# Mutating a nanobody against a DUF6980 protein

The target, a DUF6980 domain-containing protein from Eubacteriales: MMTFCCEDMKNNINTNCCEHNEKFQCSDSLIYYDLIFDEYGLIVHDGGNSYILIKFCPWCGAELPESKRDKWFEELEQLGYDSPYDKEIPQKYKSDKWYR

The starting binder, a nanobody: DVQLVESGGGLVQPGGSLRLSCAYSGSIRYIRSEDWYRQAPGKERELVAGIEYDIVYGADSTNYADSVKGRFTISRDSAKNTVYLQMNSLKPEDTAVYYCNAAIYRRSSVRSYWGQGTQVTVSS

The site combines helical residues of the target (R69, W72, F73, E77), strand residues (Y32, Y51, L53) and loops (F37, G47 to S50, Y85). All three of the nanobody's binding loops, CDR1 to CDR3, reach it. Numbering is sequential along each chain and follows no antibody scheme.

Every structure and outcome here is a computer's prediction, not a laboratory measurement. Mutations are always in the binder, and each design is built on and compared with the best so far, called the working design.

## Y30D, D35Y, Y105W and R106Q

Is this design predicted to bind more tightly than the starting nanobody?

No, predicted binding is weaker. In CDR3, W105 still packs against target F37 and R69 but loses F73, and the binder backbone at 106 and 109 stops hydrogen bonding to R69. In CDR1, D30 makes no lasting contact, while Y35 keeps the bond to target N49. A looser hold around R69 may explain the decline. The start remains the working design.

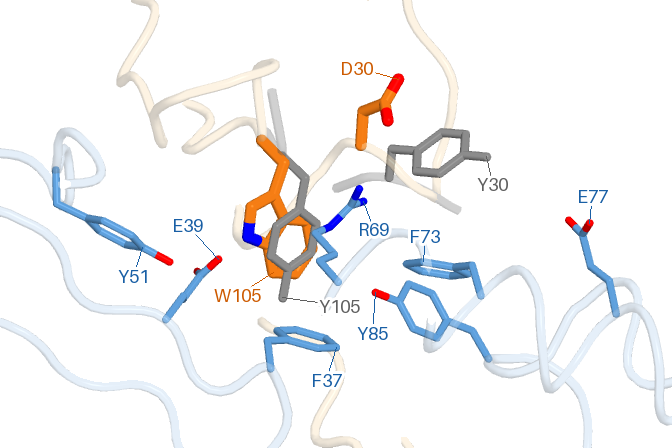
Y105W and Y30D with target F37, R69, F73 and Y85 (old side chains gray, new ones orange, target blue). Only one of the repeated predictions is pictured each time, with dashes for its possible hydrogen bonds; the discussion ignores those that don't recur across predictions.

## G58S and S108G

Would this pair make the modelled binding any different?

Yes, stronger. In CDR2, G58 only grazed target Y85, whereas serine brings a hydroxyl and hydrogen bonds to target K94. In CDR3, G108 keeps the bond to target L53, which runs between backbones and needs no side chain. The new bond is a plausible cause, though neither mutation is tested alone. Both enter the working design.

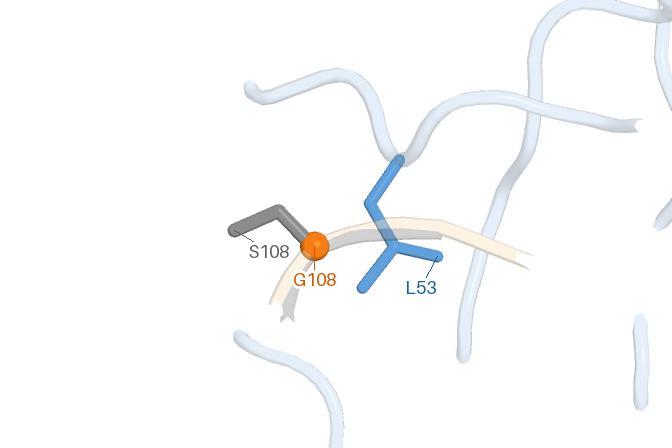
S108G with target L53.

## E52G and V56A

Are these CDR2 mutations expected to increase affinity?

Yes, an increase is expected. Position 52 has no lasting contact before or after, and 56 still just brushes target I36 and K94. Elsewhere, binder R32 gains packing against target Y51, and binder Y53 trades its contacts with target P84 for a hydrogen bond to the Y85 backbone. Smaller side chains may let their neighbours settle differently. Both are kept.

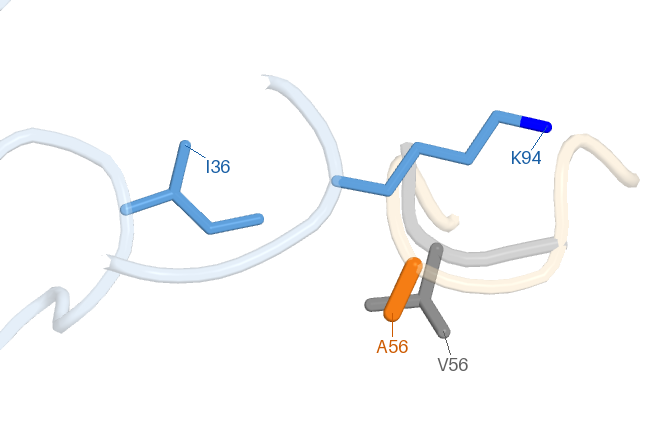
V56A with target I36 and K94.

## G52R and G108D

Do these two improve or worsen predicted binding?

They worsen it. R52 makes only glancing contact with target Y32, and D108 keeps the backbone bond to target L53. The binder's Y53 and S58 lose their hydrogen bonds to target Y85 and K94, and its Y30 leaves target P84. The long arginine may disturb CDR2, but its effect cannot be separated from the aspartate's. Neither is kept.

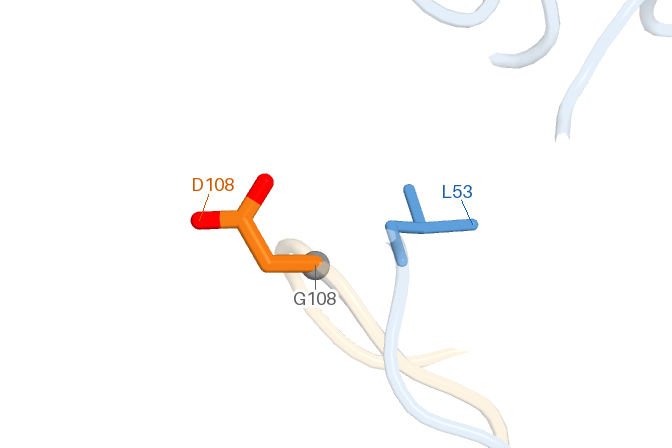
G108D with target L53.

## S33N and S58Y

Does this pair compromise recognition of the target in the model?

Yes, it does. N33 in CDR1 skims target N49, as serine did. Y58 gives up the bond to target K94, instead lying against D86, K87 and E88 and bonding to the K87 backbone. Binder R32 also loses its packing with target Y51. Broader contact at 58 apparently does not repay these losses, and the working design stands.

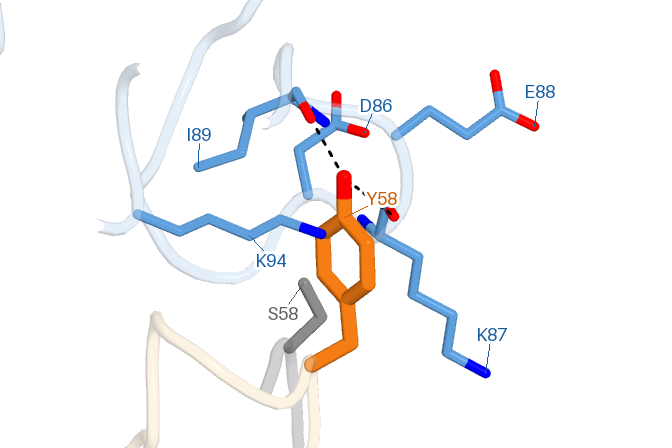
S58Y with target D86, K87, E88 and K94.

## Y53R, I55L, R107S and G108D

Is this variant computed to bind more tightly than the working design?

No, computed binding is weaker. Binder Y53 both packed against and hydrogen bonded to target Y85; arginine, with no ring, does neither. L55 keeps target W72 but exchanges I36, F37 and K94 for F73 and Y85. CDR3's S107 is peripheral, and D108 keeps its backbone bond. With the binder's S58 bond also gone, rearranged CDR2 contacts look the likelier cause. All are dropped.

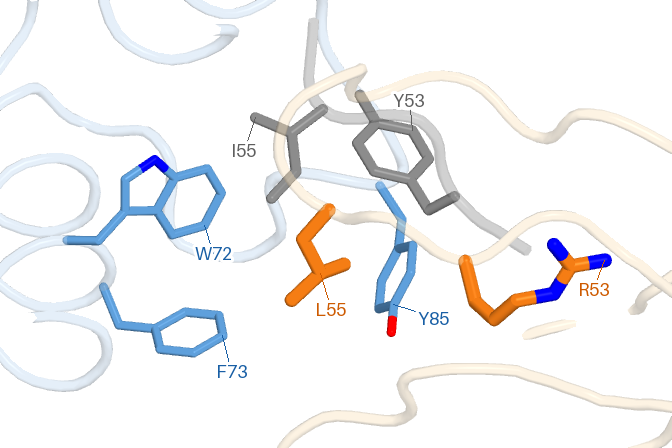
I55L and Y53R with target W72, F73 and Y85, the old binder laid onto the new pose.

## I31Y, I55G, A103T and S109Q

Would these mutations change how the binder is predicted to bind?

Yes, it is predicted to bind far more weakly. No reliable arrangement of the complex emerges, so the new contacts are unknown. Glycine removes the side chain that packed against target I36, F37, W72 and K94, a likely cost. However, I31 and S109 made backbone bonds to target Y85 and R69, and A103 lay near target N49, so any could contribute. None is kept.

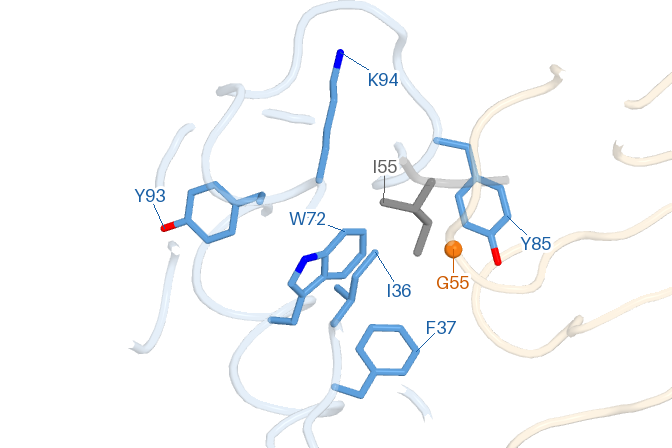
I55G with target I36, F37, W72 and K94, the variant laid onto the earlier design's pose.

## I31K, I55L, S58D and A103Y

Is this set expected to raise affinity?

No, a large decrease is expected, and the binder's placement is too uncertain to read contacts from. The set puts a charge at 31, by target Y85, and a bulky ring at 103, by target N49, while replacing both binder residues that touched target K94. An earlier design with I55L fell less far, so leucine is probably not the whole explanation. The set is discarded.

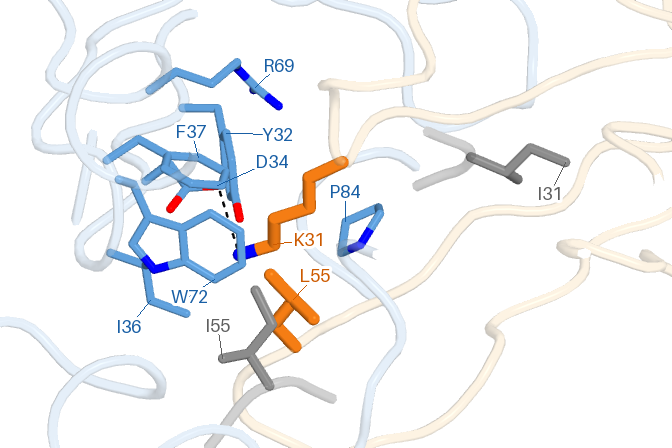
I55L and I31K with target Y32, I36, F37, W72 and P84.

## Y53R and G108S

Does this combination improve or worsen modelled binding?

It worsens it. R53 again loses tyrosine's contacts with target Y85, while S108 preserves the backbone bond to target L53. The binder shifts: its Y57 and R76 reach target I36 and Y85, but its I55 comes away from I36 and F37. Both designs with R53 decline, suggesting that the aromatic ring helps seat CDR2. The working design is unchanged.

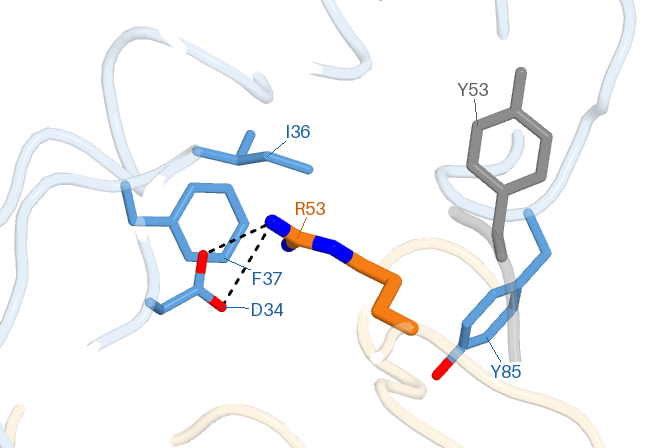
Y53R with target I36, F37 and Y85, the old binder laid onto the new pose.

## Y30N and S112Y

Is predicted recognition compromised by this pair?

Yes, severely. Binder Y30 packed against target F73 and P84, whereas the smaller asparagine only skirts R69, D70 and F73. In CDR3, Y112 rests on target S50 without serine's hydrogen bonds to N49 and S50. The binder moves, and its R32 and framework Y37 lose their bonds to target Y32 and G47. Lost packing and added bulk may both matter. Neither mutation stays.

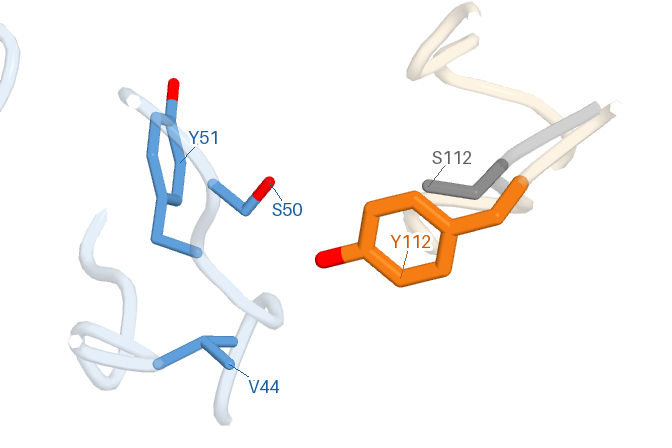
S112Y with target V44, S50 and Y51, the old binder laid onto the new pose.

## Y53H, S58H, G108N and V110I

Does the model have this variant binding more tightly?

No, modelled binding is weaker. H53 leaves target Y85 to hydrogen bond with N49, and H58 loses target K94. In CDR3, N108 and I110 preserve their contacts with target L53 and Y51. Binder R32 also stops packing against target Y32 and Y51. The histidines are the likelier cause, since they abandon the old partners. Nothing carries forward.

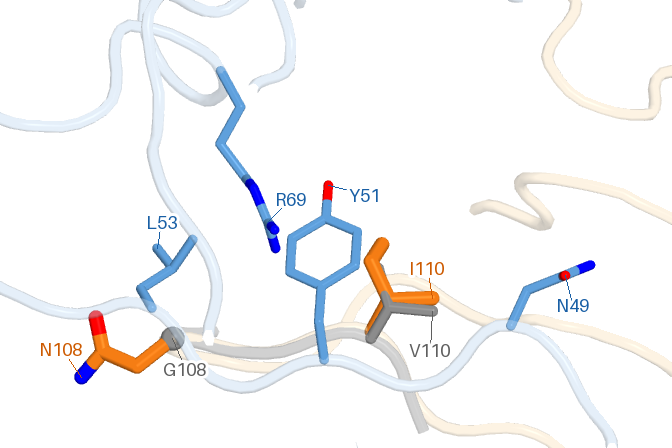
V110I and G108N with target N49, Y51, L53 and R69.

## I55Y and S58M

Would these two alter predicted binding?

Yes, they weaken it. Y55 keeps only target I36, losing F37, W72 and K94, and M58 has no hydroxyl to bond with K94. New contacts from the binder's framework L47 and N63 to target E22 do not compensate. A flat ring may fit this hydrophobic patch less well than branched isoleucine. Both are dropped.

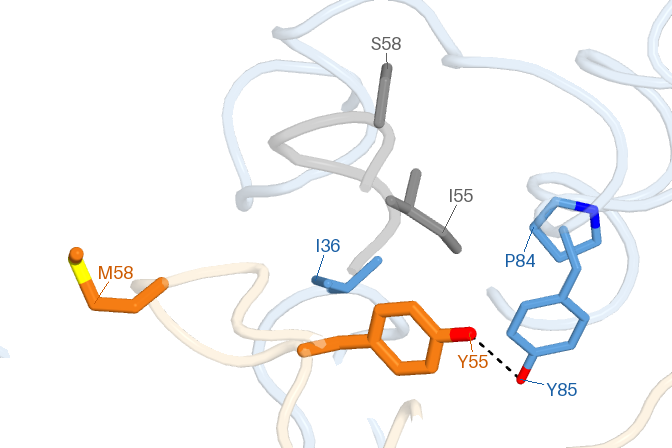
I55Y and S58M with target I36, P84 and Y85, the old binder laid onto the new pose.

## Y57K, R107P, S109A and S112D

Should these mutations be expected to increase affinity?

Yes, an increase is expected. D112 packs against target G48, N49 and S50 and hydrogen bonds to the N49 and S50 backbone and the S50 side chain. A short carboxylate is a good acceptor for such a loop, which may outweigh the like charge of target D46 nearby. A109 keeps the backbone bond to target R69, while K57 and P107 make no lasting contact. Credit cannot be assigned to one mutation, and all four join the working design.

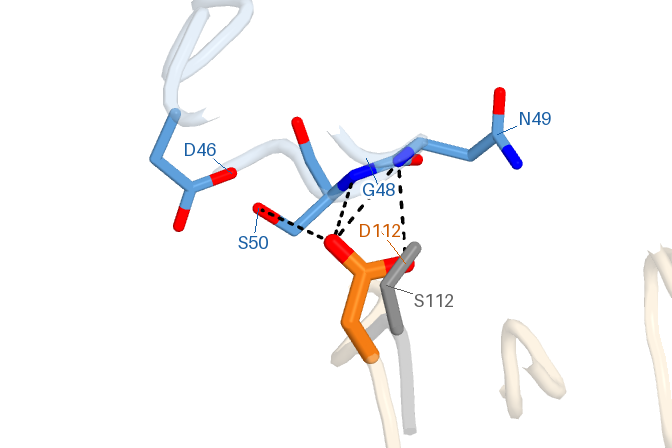
S112D with target D46, G48, N49 and S50.

## I55V and R111M

Does this pair improve or worsen computed binding?

Neither; it looks neutral. V55 keeps target I36 and W72, losing F37 but gaining K94. Valine branches next to the backbone as isoleucine does, which may explain why it is tolerated. In CDR3, position 111 only brushes target S50 with either side chain. The working design retains I55 and R111.

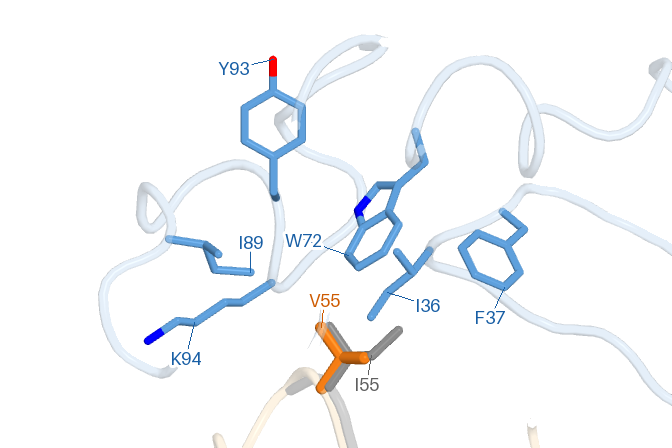
I55V with target I36, F37, W72 and K94.

## I31T and G108R

Do these mutations compromise modelled recognition?

No, it is essentially unaffected. T31 keeps the hydrogen bond to target Y85, and R108 the one to target L53. Both bonds use the binder's backbone, which probably explains why such different side chains can serve. With no gain, neither is adopted.

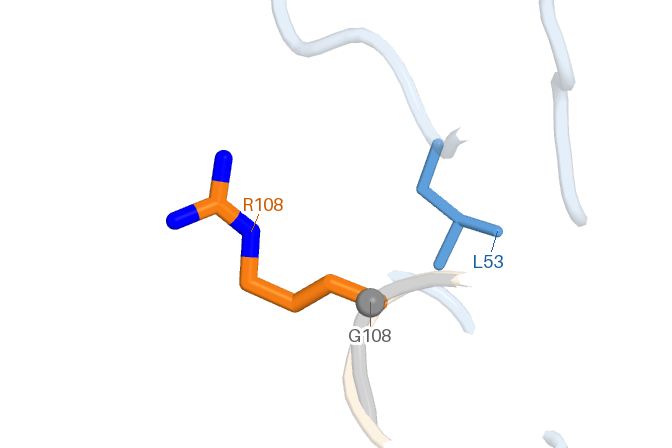
G108R with target L53.

## D35Q, I55D, S58E and D112E

Is this design predicted to bind more tightly than the working one?

No, predicted binding is far weaker, with no trustworthy model of the complex. D55 puts a charge where isoleucine met target I36, F37 and W72, which is probably costly. The other mutations lengthen short side chains that hydrogen bonded to target N49, K94 and S50, and could spoil that geometry. None is kept.

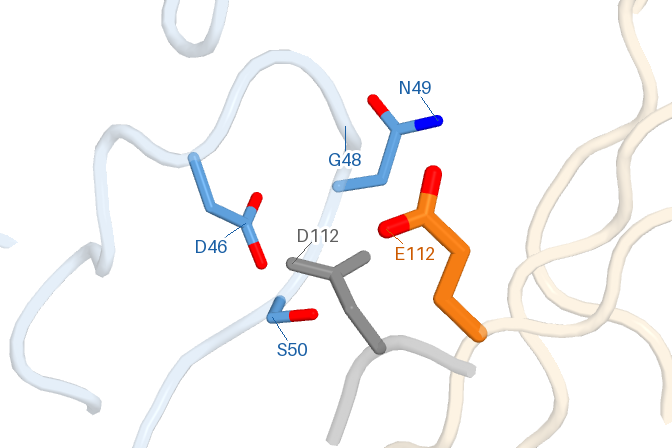
D112E with target D46, G48, N49 and S50.

## R29Y, S58R, Y105W and R106P

Would this set leave modelled binding any different?

Yes, much weaker, and the binder cannot be placed with confidence. Y29 cannot make arginine's salt bridge to target E77, and R58 brings a positive charge toward target K94. W105 enlarges the ring that met target F37, R69 and F73, while proline restricts a backbone that bonded to R69. Any of these could contribute, and all are discarded.

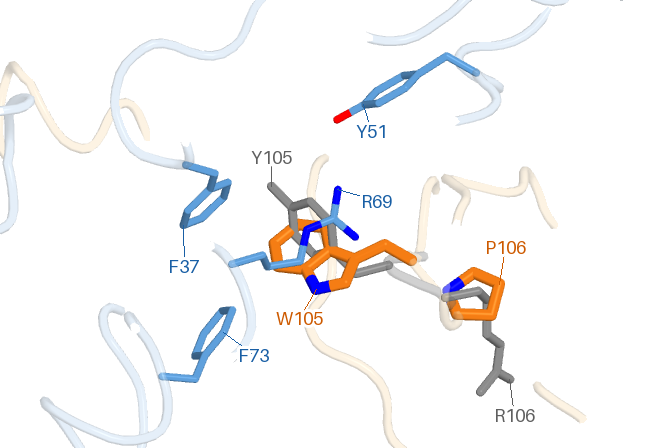
Y105W and R106P with target F37, Y51, R69 and F73.

## Y30I, D35L, N101R and Y105M

Are these mutations expected to raise affinity?

No, a decrease is expected, although CDR3's R101 gains a salt bridge to target D46. I30 and M105 keep their packing partners, but I30 loses the hydrogen bond to target E77 and L35 the one to target N49. Binder R32 trades its packing against target F24, Y32 and Y51 for polar contacts with D34 and Y51. These CDR1 losses may outweigh the gains, and the working design stands.

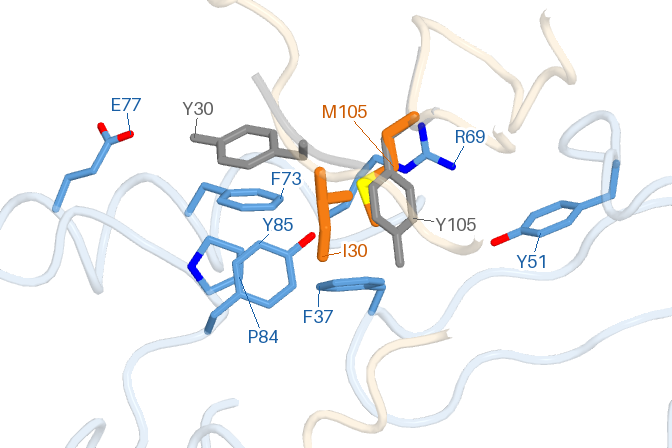
Y105M and Y30I with target F37, R69, F73, E77 and P84.

## What this target asks of a binder

The best design carries E52G, V56A, Y57K, G58S, R107P, S108G, S109A and S112D. It is predicted to bind far better than the start, with a confidently modelled interface.

Its sequence: DVQLVESGGGLVQPGGSLRLSCAYSGSIRYIRSEDWYRQAPGKERELVAGIGYDIAKSADSTNYADSVKGRFTISRDSAKNTVYLQMNSLKPEDTAVYYCNAAIYRPGAVRDYWGQGTQVTVSS

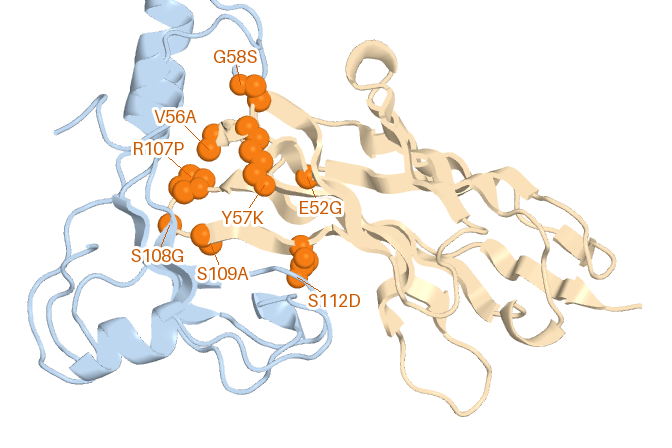
The final complex, with the target pale blue, the binder pale orange and side chains that differ from the start as orange spheres.

Because mutations always come in groups, preferences at single positions are inferences. In CDR2, the predictions favor tyrosine at 53 against target Y85, isoleucine or valine at 55 against target I36 and W72, and serine at 58 for target K94. Small residues suit binder positions 52 and 56.

In CDR1, they favor keeping R29 for target E77, Y30 for target F73 and P84, R32 among the target's aromatic rings, and D35 for target N49. In CDR3, they favor Y105 against target F37, R69 and F73, V110 against target Y51, and a short hydrogen-bonding side chain at 112, with aspartate in the best design. Binder positions 31 and 108 bond through the backbone and allow some variety.

The predictions argue against replacing binder Y53 with arginine or histidine, putting glycine, leucine, a ring or a charge at 55, and using large or charged residues at 58. Tryptophan at 105 and tyrosine or glutamate at 112 also appear only in designs predicted to bind more weakly.